Side-chain changes in a nanobody against ribosomal protein uL23

A glutamate on a short helix, its negative charge set beside a patch of nonpolar side chains, was the most distinctive residue of this site. The target was uL23, a protein of the bacterial large ribosomal subunit.

Target sequence: MGREIYLEDVILRPVLSEKTWRGMEEGKYTFEVAADAGKNEIRTAVEGLFGVKVERVWVMNRSGKPRRTRLDRRHGRTRGERRAIVQLAPGHKIDIVG

Starting nanobody: QLQLVESGGGLVQAGGSLRLSCTASGSAYTLGWFRQGPGKEREFVASITVITGSTYYVDSVKGRFTISRDNAKNTLYLQMNSLKSEDTAVYYCAAGSTFRRYEYDHWGKGTRVTVSS

Nothing was measured: all structures were predicted, and each outcome came from comparing the modelled interfaces. Residues were numbered sequentially along each chain, not by an antibody scheme.

The glutamate, target E8, initially met binder Y56 and R101. The binder's first antigen-binding loop (CDR1) lay against target R13 and P14, CDR2 against L49 and F50, and CDR3 along the stretch from Y6 to P14. Each candidate was made from, and compared with, the best design so far, called the parent.

Candidate 1, T98→E in CDR3, ranked far worse. The threonine had only grazed target L12 and R13, and the glutamate variant could not be placed reliably. A charge beside the nonpolar L12 may have cost more than any attraction to R13 repaid.

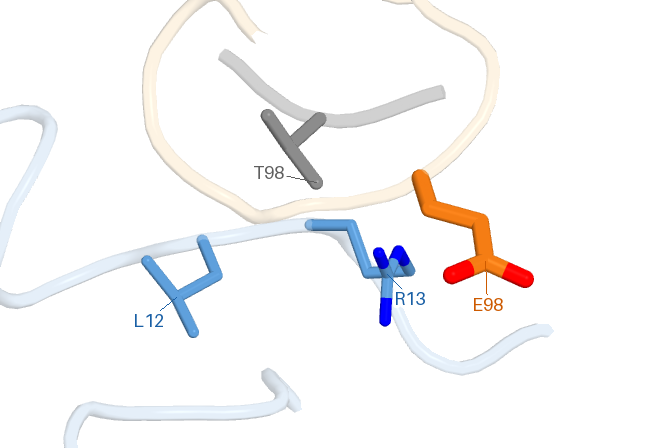
T98→E overlaid on the parent's pose near target L12 and R13, with the old side chain gray, the new one orange and target residues blue. Here and below, any dashes link polar atoms that lie close in one sampled model; the text follows the consensus of the predictions, so the two can differ.

Candidate 2 carried I51→L in CDR2 and underperformed in silico. The isoleucine had rested against target F50 and I96, whereas with leucine the binding mode was uncertain. The two side chains are equally large and differ in branching, so the contacts offered no clear explanation.

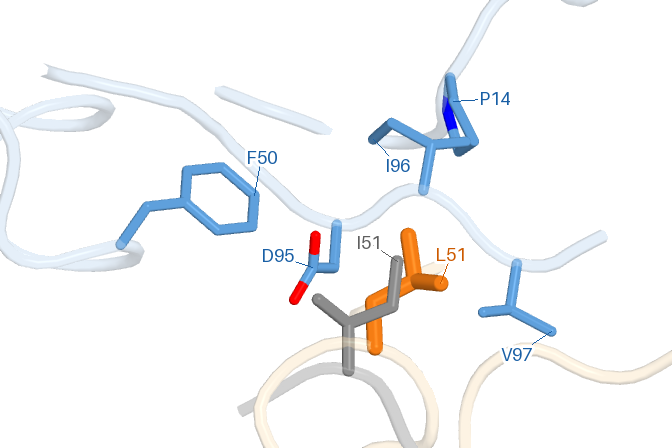
I51→L near target P14, F50 and I96.

In candidate 3, R101→F in CDR3 was computed to be highly unfavorable. The arginine had formed a salt bridge with target E8 and leaned on Y6. Phenylalanine might suit a tyrosine neighbor but cannot pair with a carboxylate, which may be why no dependable complex emerged.

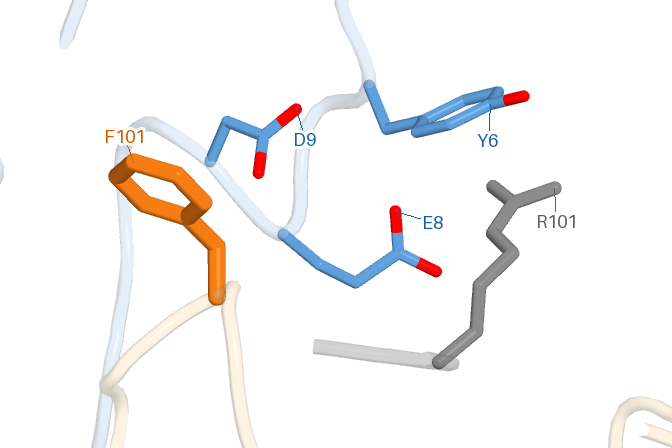
R101→F on the parent's pose, with target Y6, E8 and D9.

Candidate 4 combined Y29→D, T52→V and S97→D, and ranked much worse. In the parent, Y29 of CDR1 covered target R13 and P14, T52 touched L49, and S97 made a backbone hydrogen bond to R13. The variant had no trustworthy pose despite the two acids added near that arginine, and no single change could be blamed.

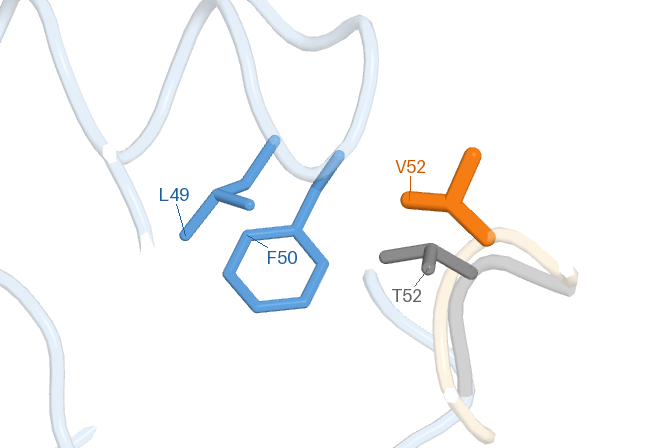
T52→V on the parent's pose, with target L49 and F50.

With R101→W, candidate 5 underperformed badly in silico. Tryptophan offered a broad ring but no charge, and its placement was unresolved. Both aromatic replacements had now fared poorly, suggesting that the salt bridge to target E8 mattered more than ring surface for Y6.

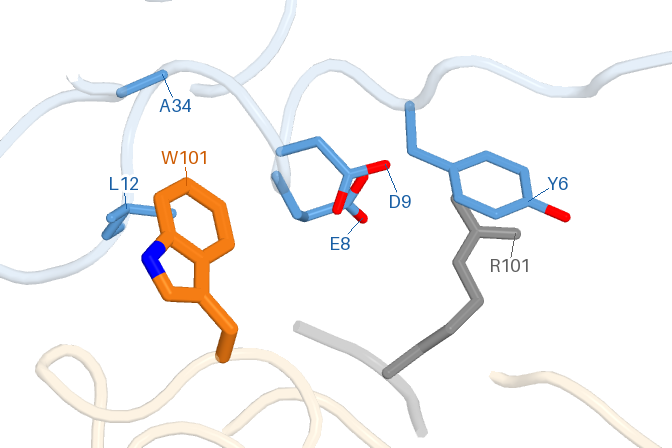
R101→W on the parent's pose, with target Y6, E8, D9 and L12.

Candidate 6, T49→N in CDR2, ranked better and became the parent. Threonine and asparagine alike only brushed target E8. Elsewhere, binder R101 gained packing against E8, while binder F99 lost its contact with target F31. The neutral amide may have let the neighbors of E8 settle more closely, though its own contacts did not explain the gain.

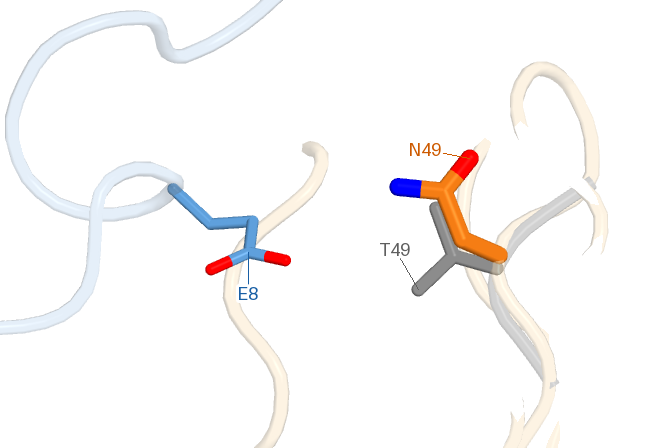
T49→N beside target E8.

Candidate 7 paired Y29→L with T98→E and was computed to be strongly unfavorable. Y29 had lain over target R13 and P14, and T98 by now rested on L12; the variant's contacts were uncertain. T98→E had already done poorly alone, so little could be learned about leucine at position 29.

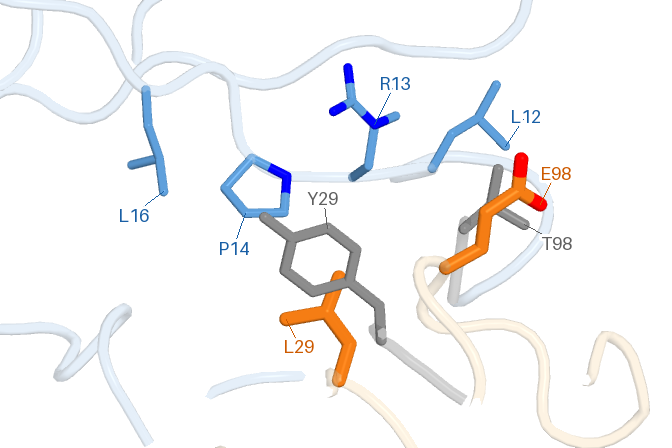
Y29→L and T98→E with target L12, R13, P14 and L16.

Y29→R and S97→P, together in candidate 8, ranked far below the parent. No reliable arrangement was found. Arginine put a positive charge where the tyrosine had met target R13, and proline removed a backbone NH and constrained CDR3 near that same residue. Either could have been responsible.

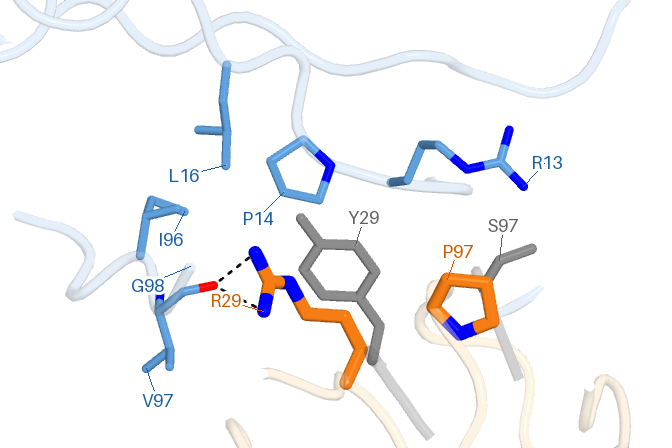
Y29→R and S97→P with target R13, P14 and L16.

Candidate 9, F99→Y in CDR3, also ranked far worse. The phenylalanine had sat at the center of the interface, among target E8, I11, L12, R13, P14 and F50, with its backbone hydrogen-bonded to that of L12. One added hydroxyl left the complex poorly defined, plausibly because this largely nonpolar hollow had neither room nor a partner for it.

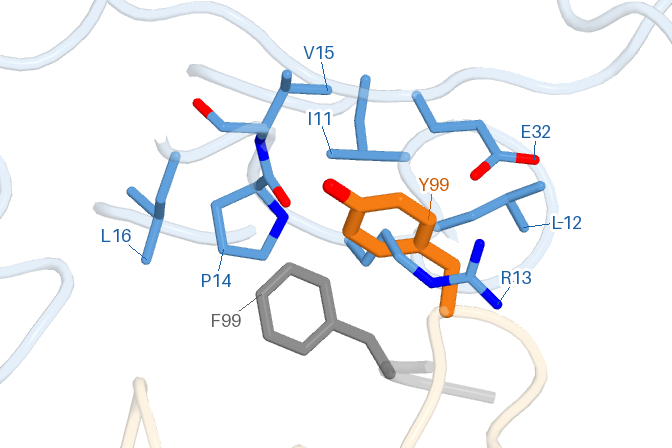
F99→Y on the parent's pose, with target I11, L12, R13 and P14.

Candidate 10 carried I51→D and R100→W and underperformed by a wide margin in silico. I51 had contacted target F50, while R100 had formed a salt bridge with D9 and lain against L12. The variant gave no credible pose. It both brought a charge to a nonpolar surface and removed one from an ion pair, and the two effects could not be separated.

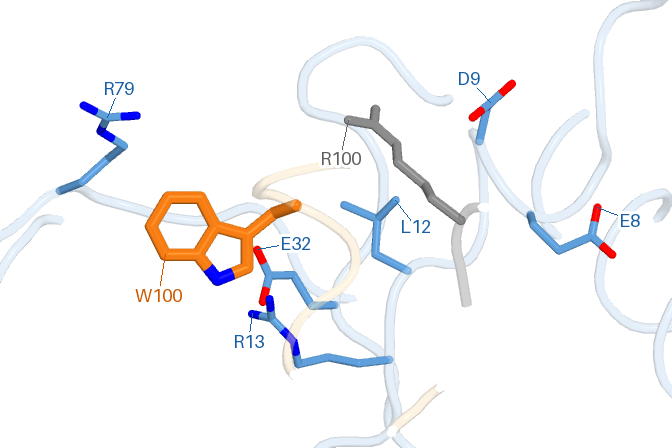
R100→W on the parent's pose, with target E8, D9 and L12.

Candidate 11, with F99→M, Y102→H and E103→D in CDR3, outperformed the parent in silico, and all three changes were carried forward. Methionine kept the packing against target E8, I11 and L12 and the backbone hydrogen bond, but gave up R13, P14 and F50. Meanwhile binder I51 reached target P14, and binder R100 added packing against D9. Position 102 only skimmed target Y6 before and after, and position 103 made no lasting contact. A flexible methionine may have let its neighbors fit better, but none of the changes was tested alone.

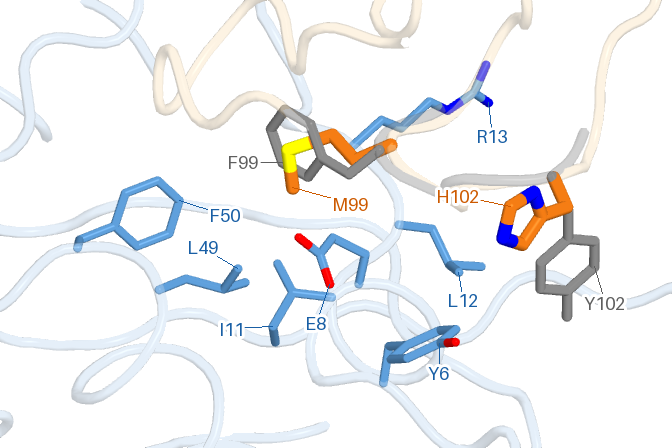
F99→M and Y102→H with target Y6, E8, I11 and L12.

In candidate 12, I51→L with S97→Y was computed to be favorable, and both entered the parent. Leucine lay against target P14 and F50 as isoleucine had, and tyrosine, like the serine by this stage, scarcely reached R13. These contacts did not account for the gain. Since I51→L alone had ranked worse in the starting design, either the tyrosine or the intervening changes may have made the difference.

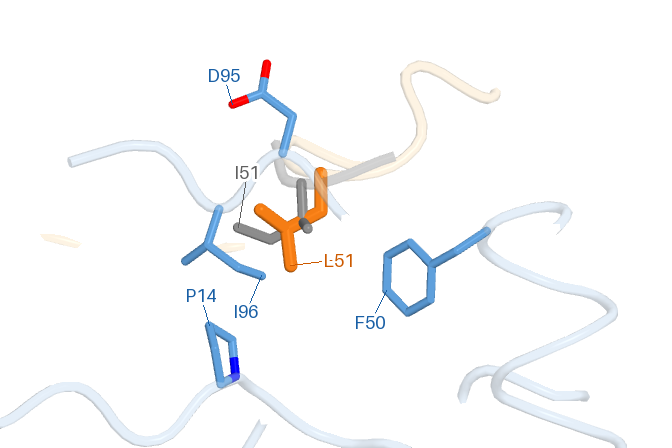
I51→L with target P14, F50, D95 and I96.

Candidate 13, L51→R with Y97→F, ranked much worse. Its position on the target was uncertain. Arginine brought a charge to where leucine had met the nonpolar target P14 and F50, which seemed a likelier cause than the loss of a hydroxyl at the peripheral position 97, although neither change was isolated.

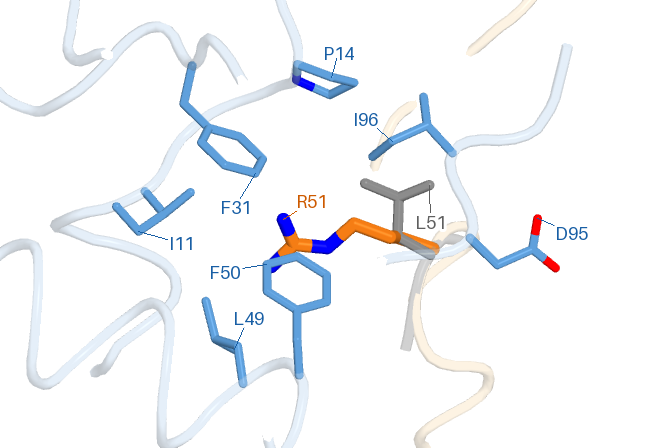
L51→R on the parent's pose, with target P14, F50 and I96.

N49→K, T52→E and M99→L made up candidate 14, which was computed to be very unfavorable. In the parent, N49 had bordered target E8, T52 had touched L49, and M99 had fitted among E8, I11 and L12. With no dependable model of the variant, the two new charges and the branched side chain at the center all remained suspects.

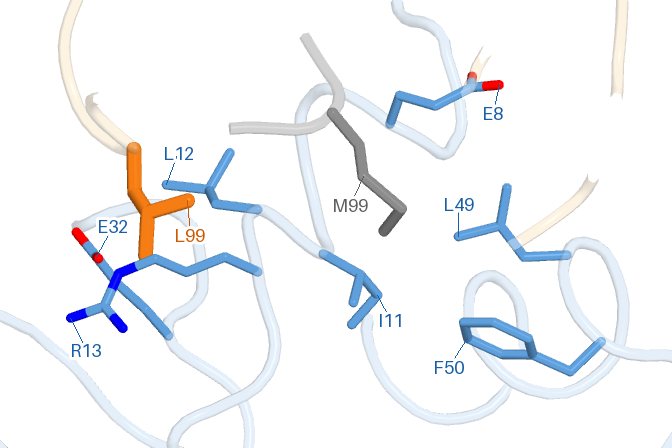
M99→L on the parent's pose, with target E8, I11 and L12.

Candidate 15 combined N49→S, Y56→F and R100→K, and greatly underperformed in silico. Its contacts could not be assigned. Serine shortened the side chain beside target E8, and phenylalanine lacked the hydroxyl with which Y56 could hydrogen-bond to it. Lysine kept the charge facing target D9 but not arginine's reach or flat guanidinium group. Individually conservative changes were thus not tolerated together.

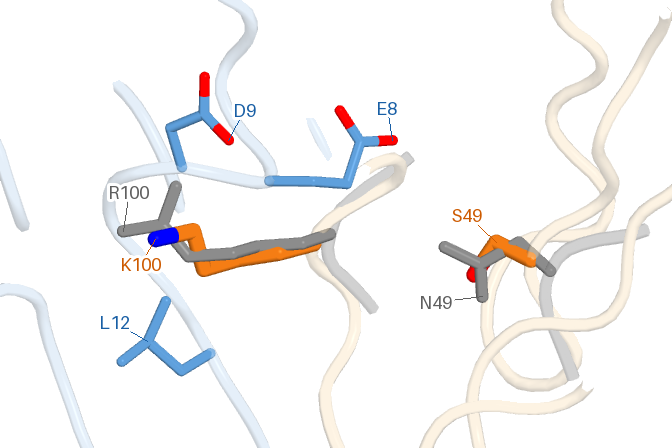
R100→K and N49→S with target E8, D9 and L12.

Candidate 16, with T98→S, R100→G and R101→I, ranked far worse. The old residues had supplied packing against target Y6 and L12 and the salt bridges to E8 and D9. No convincing complex formed, probably because both positive charges were gone, though glycine may also have loosened the loop.

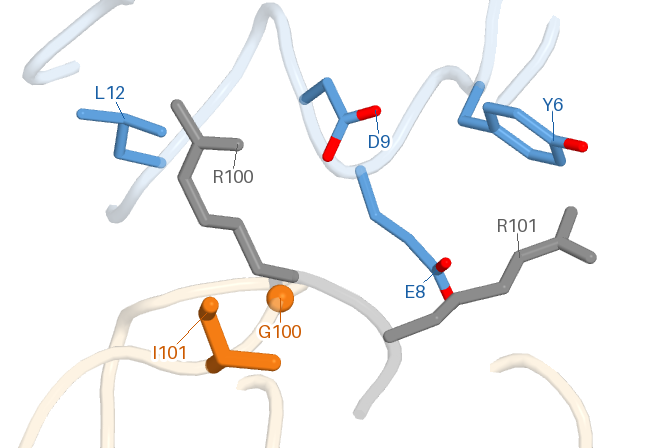
R100→G and R101→I with target Y6, E8, D9 and L12.

Candidate 17, Y56→L at the end of CDR2, ranked about level with the parent and was not kept. The tyrosine's hydrogen bond to target E8 disappeared, and leucine found no consistent contact. That bond apparently contributed little, perhaps because water could replace it.

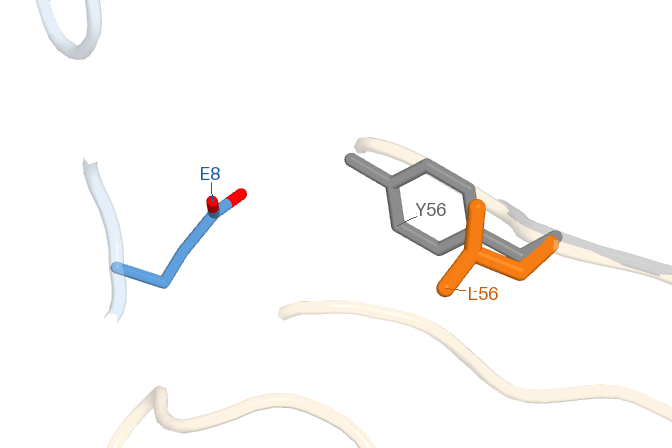
Y56→L near target E8.

In candidate 18, N49→K was computed to be strongly unfavorable. Lysine pressed against target E8, which asparagine had only brushed. Binder R101 lost its salt bridge to E8 and turned to D9, forming a salt bridge and a backbone hydrogen bond there, while binder M99 lost target I11. The added positive charge seemed to displace the arginine from its partner, so an apparently complementary change upset an existing pairing.

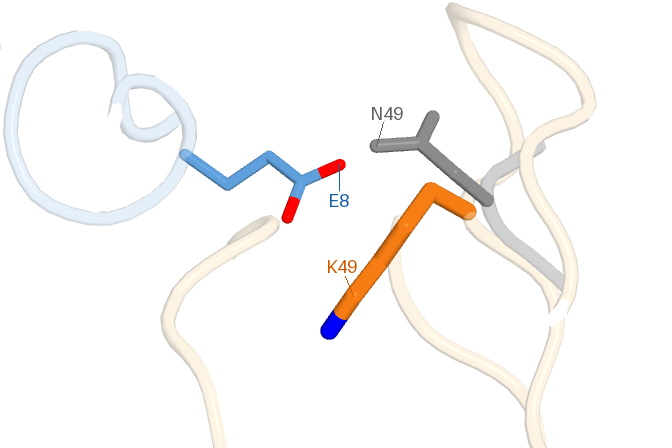
N49→K beside target E8.

The best design overall was candidate 12, which carried T49→N, I51→L, S97→Y, F99→M, Y102→H and E103→D. It ranked far better than the start, and its interface was predicted with moderate confidence.

Final sequence: QLQLVESGGGLVQAGGSLRLSCTASGSAYTLGWFRQGPGKEREFVASINVLTGSTYYVDSVKGRFTISRDNAKNTLYLQMNSLKSEDTAVYYCAAGYTMRRHDYDHWGKGTRVTVSS

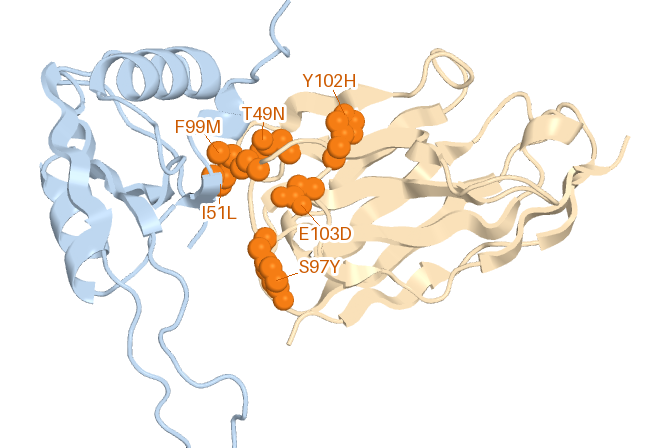
The whole final complex, with the target pale blue, the binder pale orange and the side chains that differ from the start as orange spheres.

The predictions favored a binder whose CDR3 carried the interface, with R101 paired to target E8, R100 paired to D9, and a nonpolar residue at position 99 tucked against I11 and L12, its backbone bonded to that of L12. Methionine filled that place in the best design, and phenylalanine had served earlier. Around this core, the best design had an aliphatic side chain at binder position 51 against target P14 and F50, a neutral amide at 49 beside E8, and threonine at 98 on L12. Binder Y29 and T52 stayed on the flanks but were never varied alone, while the hydrogen bond from Y56 appeared dispensable.

The clearest things to avoid in the binder, by these predictions, were aromatic rings at 101, tyrosine at 99, glutamate at 98 and lysine at 49. Charges at 51 and replacements of R100 were also disfavored, though only ever seen alongside other changes.